# Designing a minibinder for a bacterial HigB family toxin

Target sequence: MRVFVKKTLRNYWLSHAETKSQLDSWYKVAVKSEWKNPHDIKAMYPKASIIANNRVVFDIVGGNYRLIVKFNYEFGWAFIRFIGTHSEYNNIDATEI

Starting binder sequence: MSDKEIFKEAIKRLKKKFGKDWSEDLQEGAEAFVDDEIDEYELEGSDVSLEKIIKKADKLLKETVAHKKAKKKKKQ

Modelled complex:
Amino acid sequence: MRVFVKKTLRNYWLSHAETKSQLDSWYKVAVKSEWKNPHDIKAMYPKASIIANNRVVFDIVGGNYRLIVKFNYEFGWAFIRFIGTHSEYNNIDATEI
Amino acid sequence: MSDKEIFKEAIKRLKKKFGKDWSEDLQEGAEAFVDDEIDEYELEGSDVSLEKIIKKADKLLKETVAHKKAKKKKKQ
Repeated sequence: MRVFVKKTLRNYWLSHAETKSQLDSWYKVAVKSEWKNPHDIKAMYPKASIIANNRVVFDIVGGNYRLIVKFNYEFGWAFIRFIGTHSEYNNIDATEI
Repeated sequence: MSDKEIFKEAIKRLKKKFGKDWSEDLQEGAEAFVDDEIDEYELEGSDVSLEKIIKKADKLLKETVAHKKAKKKKKQ
């Protein structure tokens, strides 16, 4: 997948160092993967939540953080829409962000 | 040119280049790519090059469109 963009993840882990290992690992897996549908993602990330508008929610650091990614499976694109704490995630609409 | 003007001009030229292949989905990726390229120039302290950004974006979008068309042929 092409990920738009690593800078979003890098900037977040620079201010939230405990997230670096899992966000960097997620990025490296994503750029090397060809996910064709949400089931391919779920096979690698069983705890991920598949939601409306082509979005998947990933648990980071035991679920203390949430990563929301919007996918275009036809083009092989992944757009980072949100990275934040579980508390911040509860205050947003994951299907619209 | 300001960063806003560079972004707008880059998208305008890419849209014209791709003609009927341009879509809302292709525009979403083009905008994200061009925005990131402008930010990288600013972080490096380099002068933002409209022409280099368009060349890189054109390569990405052409590869994307070509790969989509190849997938369609394999399904037939």

The target is a HigB family toxin from a type II toxin-antitoxin system, and the binder has 76 residues. All structures and outcomes here come from computation, not measurement.

The site centers on the target's strand residues Phe4, Trp77 and Phe79, together with Phe75 in a loop. Charged target residues, including Arg2, Lys7, Lys70 and Glu74, border this aromatic patch. The binder lays helices 2 and 3 across it.

Each round makes one or more replacements in the incumbent, the best binder so far, and is judged against it.

## Around the target's Phe75 loop

Round 1. What follows from changing Glu5 to Gln, Ala10 to Ser and Thr64 to Ala? The first two lie in helix 1 without steady target contact, while Thr64, in helix 3, rests against target Phe75 and Trp77.

Prediction: The combination is predicted to be beneficial and becomes the incumbent. Ala64 keeps both aromatic contacts, and binder His67 gains a hydrogen bond to the backbone of target Glu74. A smaller side chain may let helix 3 settle closer, although the helix 1 replacements could also contribute.

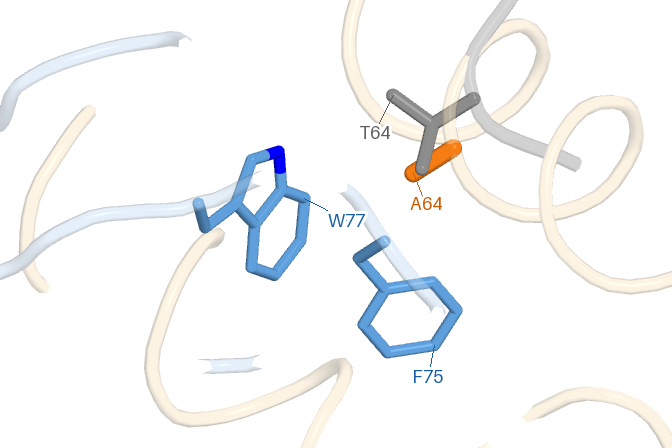
Thr64 to Ala beside target Phe75 and Trp77, with the old side chain gray, the new one orange and the target's residues blue. In every panel, a dashed line is a polar contact in that particular model; the discussion ignores those that don't recur across predictions.

Round 2. How does the binder fare with Asp39 to Tyr, Ala64 to Met and His67 to Thr? Asp39, in helix 2, forms a salt bridge with target Lys7. Ala64 touches target Phe75 and Trp77, and nearby His67 touches Phe75 as well as bonding to the Glu74 backbone.

Prediction: This set is predicted to be strongly deleterious. Tyr39 lies against target Lys7 and hydrogen-bonds to target Asn11, and Met64 keeps the aromatic contacts, but Thr67 has no steady partner. Binder Asp36 also loses its bridge to Lys7, and binder Lys71 its bond to the target's Tyr73 backbone. Weaker anchoring at both ends of the site may explain the result.

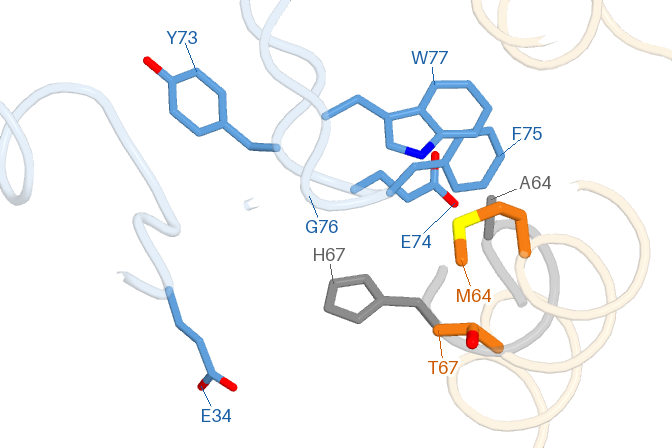
Ala64 to Met and His67 to Thr, with target residues including Glu74, Phe75 and Trp77.

Round 3. Does it matter if Leu26 changes to its isomer, Ile? This helix 2 leucine sits against target Phe75.

Prediction: The replacement is predicted to be deleterious. Ile26 still touches Phe75, but binder Asp25, Asp36 and His67 lose polar links to target Asn72, Lys7 and Glu74, respectively. Isoleucine branches closer to the backbone, which may shift how the helices sit.

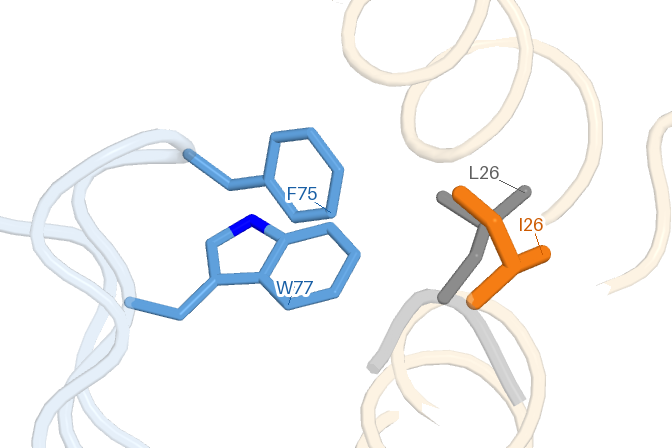
Leu26 to Ile near target Phe75 and Trp77.

## Across the target's Phe4 and Trp77

Round 4. What does adding a hydroxyl do, by changing Phe33 to Tyr? In the incumbent, this helix 2 ring only grazes target Arg2 and Phe4.

Prediction: The effect is predicted to be neutral, so Phe33 stays. Tyr33 makes fuller contact with Phe4, but its hydroxyl finds no hydrogen-bond partner on the target and apparently adds little.

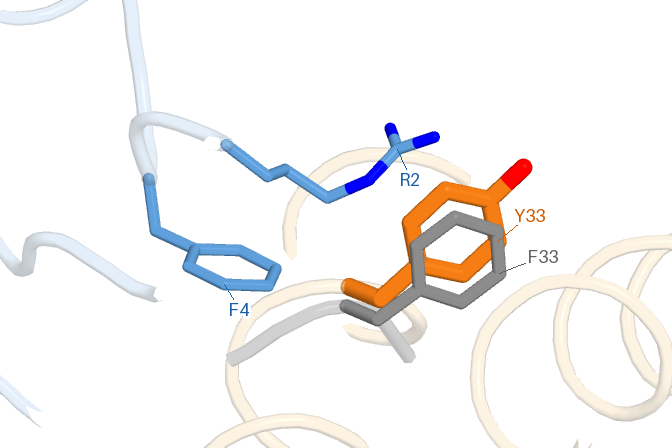
Phe33 to Tyr beside target Arg2 and Phe4.

Round 5. What happens to helix 3 with Leu60 to Met, Ala64 to Leu and His67 to Ser? Leu60 contacts target Arg2 and Phe4, Ala64 meets target Phe75 and Trp77, and His67 holds the loop at target Glu74 and Phe75.

Prediction: Together they are predicted to be strongly deleterious. Met60 only brushes the target, Leu64 keeps both aromatic neighbors, and Ser67 loses the loop. A new salt bridge from binder Glu28 to target Arg81 does not compensate. As in round 2, position 64 grows while 67 shrinks, so crowding and lost anchoring are both plausible causes.

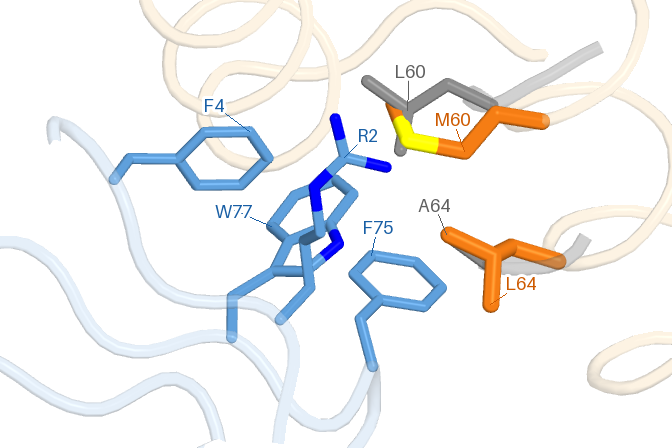
Ala64 to Leu and Leu60 to Met, with target Arg2, Phe4, Phe75 and Trp77.

Round 6. What is the effect of removing a methyl group, with Ala32 to Gly? Ala32, in helix 2, lies against target Phe4 and Phe79.

Prediction: Glycine is predicted to be beneficial and is carried forward. It only skims target Phe4 and Val5, but binder Phe33 now contacts target Arg2, and binder Asp35 touches Val5 and pairs with target Lys7. Binder Asp36 and Asp39 give up their Lys7 bridges, and Asp25 its bond to target Asn72. Glycine usually costs helix stability, but here the extra room may let the helix seat better.

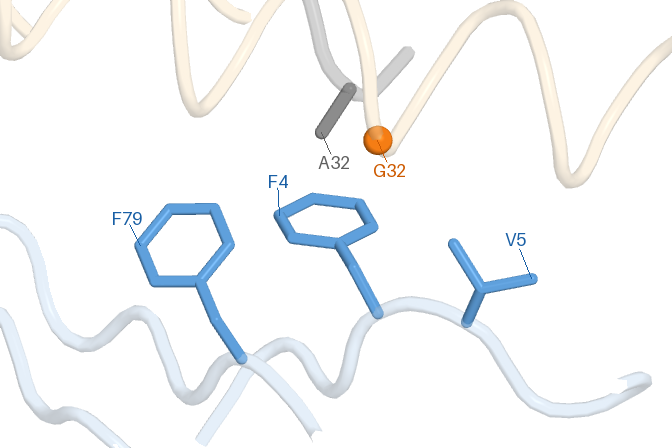
Ala32 to Gly near target Phe4, Val5 and Phe79.

Round 7. How does the interface respond to Gly29 to Phe, Leu61 to Phe and Ala64 to Leu? Gly29, in helix 2, lightly touches target Phe4, Trp77 and Phe79. In helix 3, Leu61 contacts Trp77, and Ala64 contacts Trp77 and Phe75.

Prediction: A strongly deleterious effect is predicted. Phe29 presses on target Phe4 and Trp77, and Leu64 keeps its neighbors, but Phe61 loses steady contact. Binder Leu26 and Phe33 also come away from target Phe75 and Phe4, respectively. Three larger side chains probably overfill the space around Trp77.

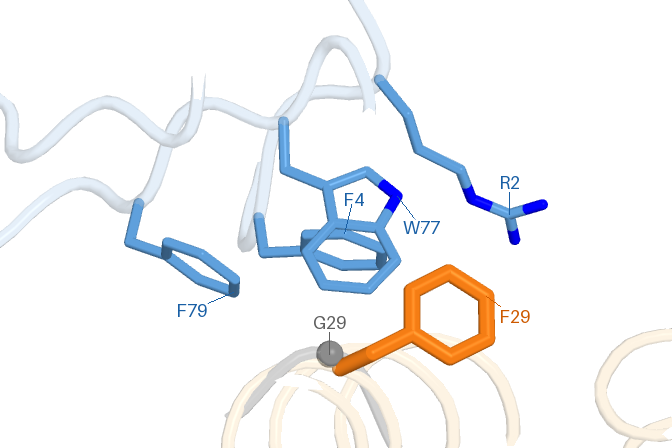
Gly29 to Phe among target Arg2, Phe4, Trp77 and Phe79.

## Along helix 2

Round 8. What comes of Leu26 to Val, Asp35 to His and Asp36 to Glu? Leu26 touches target Phe75. Both aspartates contact target Val5, with Asp35 also bridging to target Lys7 and Asp36 bonding to the backbone of target Lys6.

Prediction: The trio is predicted to be deleterious. Val26 loses Phe75, and His35 keeps Val5 but lacks the salt bridge. Glu36 trades the backbone bond for a bridge to target Arg2 and contact with Phe4. Binder Asp39 and Leu43 also lose target Arg10, so the losses along the helix seem to outweigh the gains.

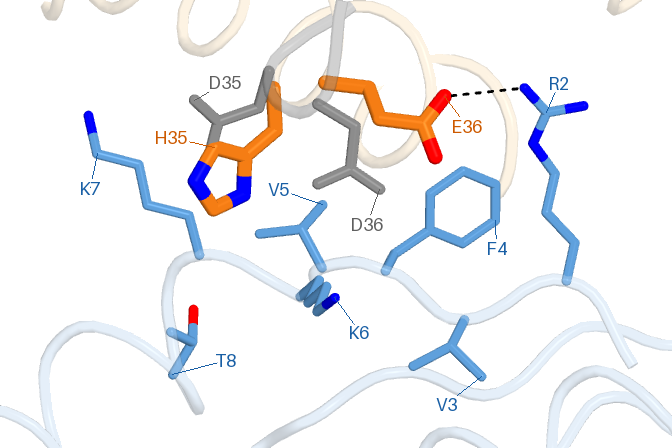
Asp36 to Glu and Asp35 to His, beside target residues Arg2 through Thr8.

Round 9. What about Leu26 to Tyr on its own? The leucine's partner is still target Phe75.

Prediction: Tyrosine is predicted to be strongly deleterious. It still touches Phe75, and the contacts do not explain the drop. Given the isoleucine and valine results, this position may need leucine's particular shape.

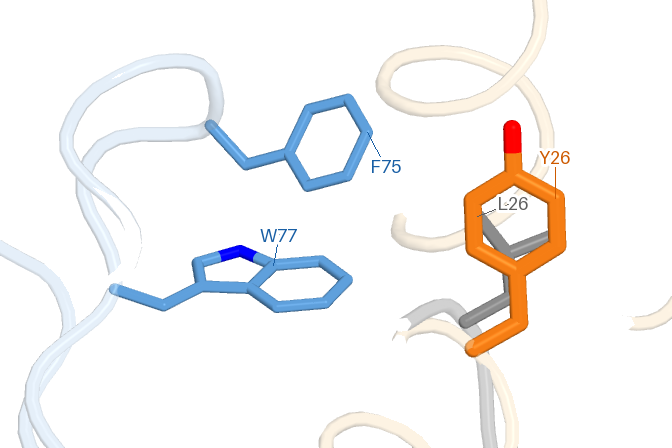
Leu26 to Tyr near target Phe75 and Trp77.

Round 10. Where do Leu26 to Phe, Glu28 to Arg and Leu61 to Phe lead? The leucines contact target Phe75 and Trp77, respectively. Glu28, in helix 2, rests on target Phe79 and forms a salt bridge with target Lys70.

Prediction: This variant is predicted to be strongly deleterious. Phe26 reaches both Phe75 and Trp77, and Phe61 keeps Trp77. Arg28 stays on Phe79 but loses the bridge and brings positive charge close to target Arg81. Although binder Asp25 picks up Lys70, repulsion and added bulk could both hurt.

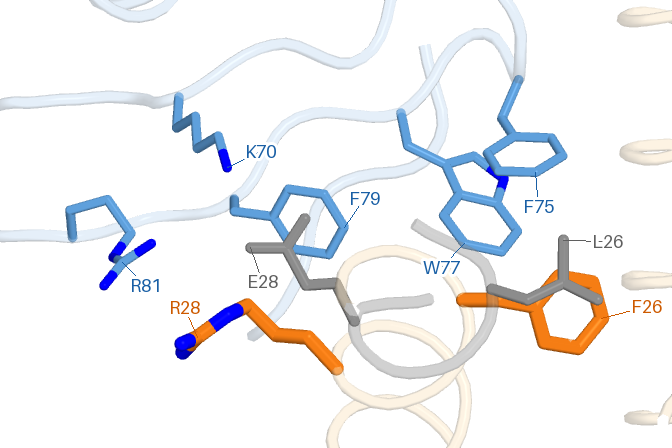
Glu28 to Arg and Leu26 to Phe, with target Lys70, Phe75, Trp77, Phe79 and Arg81.

Round 11. What results from changing Asp39 to Trp? The aspartate now lies against target Lys7 and pairs with target Arg10.

Prediction: The replacement is predicted to be deleterious. Trp39 spreads over target Lys6, Lys7 and Arg10, but the salt bridge disappears, as does binder Leu43's contact with Arg10. This basic patch seems to prefer an acid to a ring, consistent with Tyr39 in round 2.

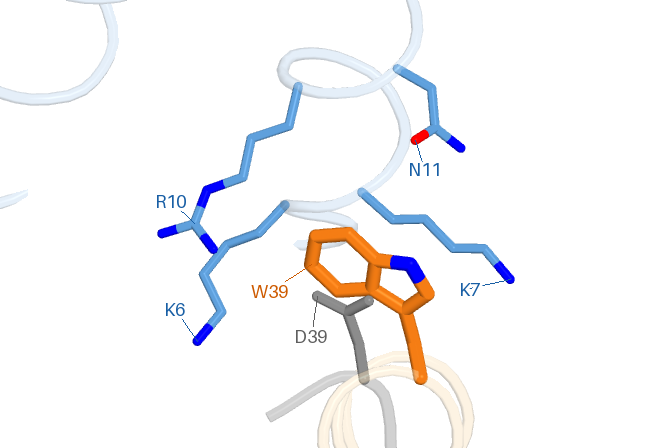
Asp39 to Trp beside target Lys6, Lys7, Arg10 and Asn11.

## The aromatic patch and its charged rim

Round 12. How do Phe33 to Met, Glu63 to Ala and Ala66 to Ile affect the design? Phe33 contacts target Arg2 and Phe4, while the other two, in helix 3, have no steady target partner.

Prediction: The set is predicted to be beneficial, giving a new incumbent. Met33 keeps Phe4, binder Asp36 gains a bridge to Arg2, and binder Leu60 gains contact with Phe4, though Leu26 leaves target Phe75. Flexible methionine may make room for these adjustments, but its share cannot be separated from that of the other replacements.

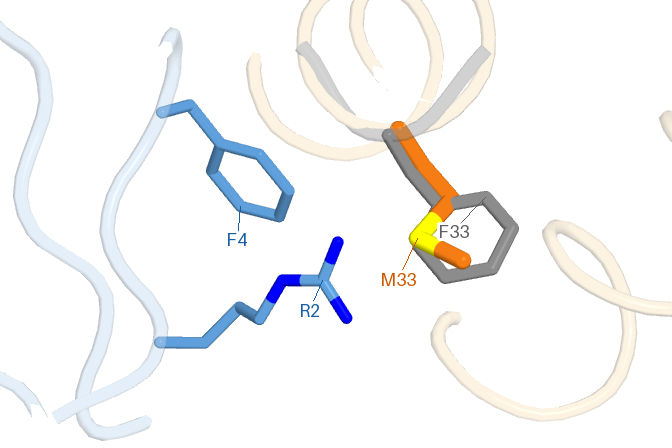
Phe33 to Met beside target Arg2 and Phe4.

Round 13. What do Glu28 to Tyr, Leu43 to Lys and His67 to Val bring? Glu28 rests on target Phe79 and now bridges both Lys70 and Arg81. Leu43, in helix 2, touches target Arg10. His67 contacts target Glu74 and Phe75, keeping its backbone hydrogen bond.

Prediction: Their joint effect is predicted to be deleterious. Tyr28 touches all three former partners and hydrogen-bonds to Arg81, but cannot form salt bridges. Lys43 has no steady contact, and Val67 only grazes Glu74. Binder Glu24 and Asp25 take up Lys70, apparently too little to offset losses at three separate places.

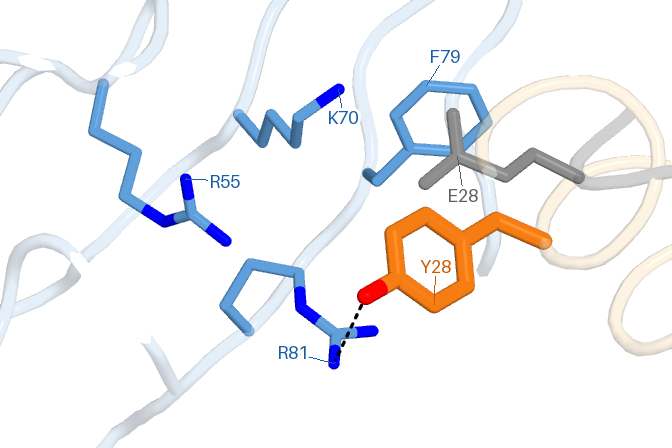
Glu28 to Tyr among target Arg55, Lys70, Phe79 and Arg81.

Round 14. What changes with Lys68 to Gln? This helix 3 lysine lies against target Phe75.

Prediction: The replacement is predicted to be neutral and is not kept. Gln68 preserves the contact, while binder His67 gains a hydrogen bond and binder Lys71 a salt bridge to target Glu74. Positive charge at 68 appears dispensable.

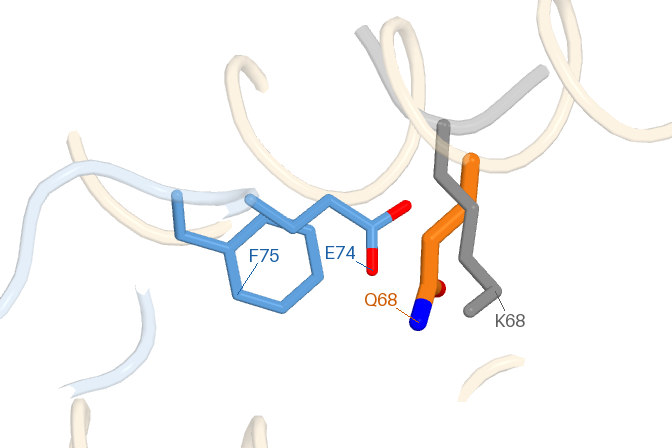
Lys68 to Gln beside target Glu74 and Phe75.

Round 15. How do Glu42 to Asp, Leu60 to Phe and His67 to Tyr compare with the incumbent? Glu42, in helix 2, has no steady target contact. Leu60 touches target Phe4 and Trp77, and His67 holds target Glu74 and Phe75.

Prediction: The combination is predicted to be neutral, leaving the incumbent in place. Asp42 remains without a partner. Phe60 adds contact with target Arg2, while binder Leu61 loses Trp77. Tyr67 lacks the backbone hydrogen bond but still covers both loop residues, which threonine, serine and valine did not, so a ring may be what this position needs.

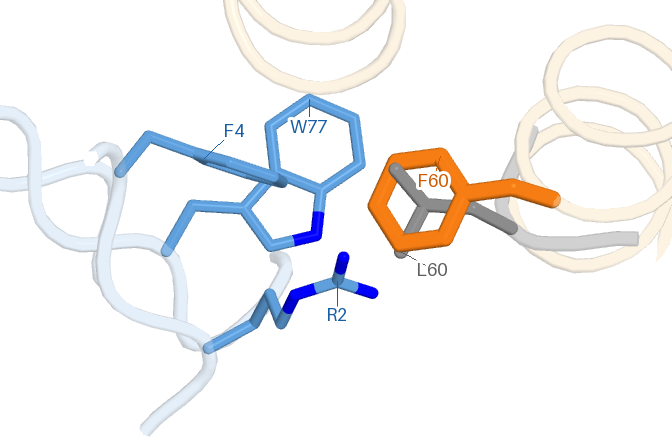
Leu60 to Phe with target Arg2, Phe4 and Trp77.

Round 16. What happens with Glu28 to Lys, Gly29 to Tyr and Asp35 to Asn? Glu28 contacts target Phe79 and bridges Lys70 and Arg81, Gly29 skims the aromatic patch, and Asp35 touches target Val5 and pairs with Lys7.

Prediction: These replacements are predicted to be strongly deleterious. The variant has no reliable modelled placement on the target, so its contacts are unknown. Charge reversal, a large ring in a tight space and loss of an acid could each contribute.

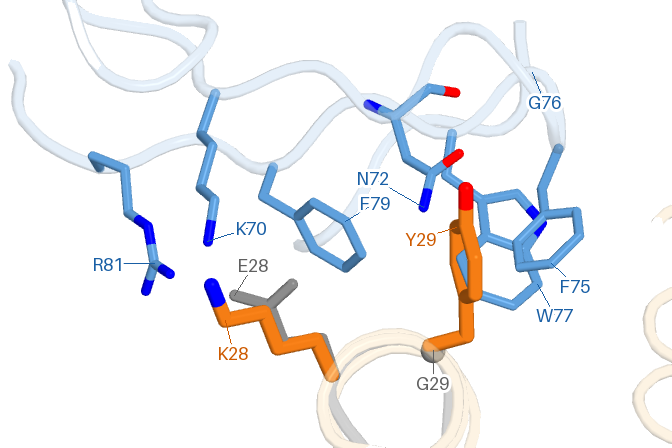
Gly29 to Tyr and Glu28 to Lys, laid onto the earlier design's pose, with target residues including Lys70, Trp77, Phe79 and Arg81.

## What the target wants

The best design overall comes from round 12. It carries Gln5, Ser10, Gly32, Met33, Ala63, Ala64 and Ile66, and is predicted to be far better than the starting binder, with a confidently modelled interface.

Final binder sequence: MSDKQIFKESIKRLKKKFGKDWSEDLQEGAEGMVDDEIDEYELEGSDVSLEKIIKKADKLLKAAVIHKKAKKKKKQ

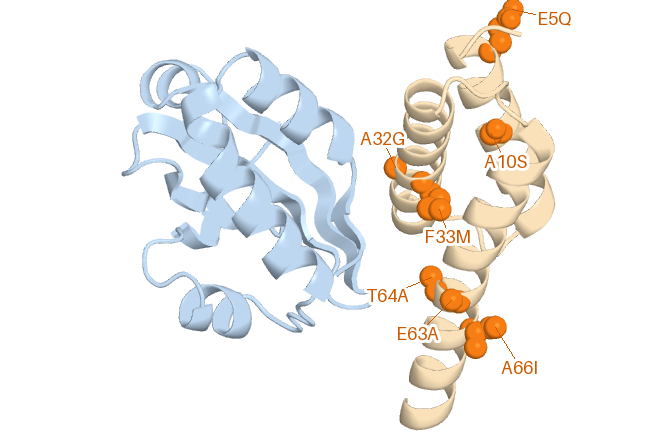
The whole final complex, with the target pale blue, the binder pale orange and side chains that differ from the start as orange spheres.

Over the target's aromatic patch, the predictions favor small residues at binder positions 29, 32 and 64, although only Gly32 is tested alone. Around them, binder Met33, Leu60 and Leu61 supply hydrophobic contact with target Phe4 and Trp77. Leucine is favored at binder position 26, even though it makes no steady target contact in the final model.

At the rim, the predictions favor acids facing the target's basic residues: binder Glu28 with Lys70 and Arg81, Asp35 with Lys7, Asp36 with Arg2, and Asp39 with Arg10, which binder Leu43 also touches. At the target's Glu74 and Phe75 loop, they favor a ring at binder position 67, such as histidine, and accept lysine or glutamine at 68.

The predictions disfavor aromatic or beta-branched residues at 26 and tryptophan in place of Asp39. On the less certain evidence of combined replacements, they also disfavor bulk at 29, 61 and 64, positive charge at 28, and short side chains at 67.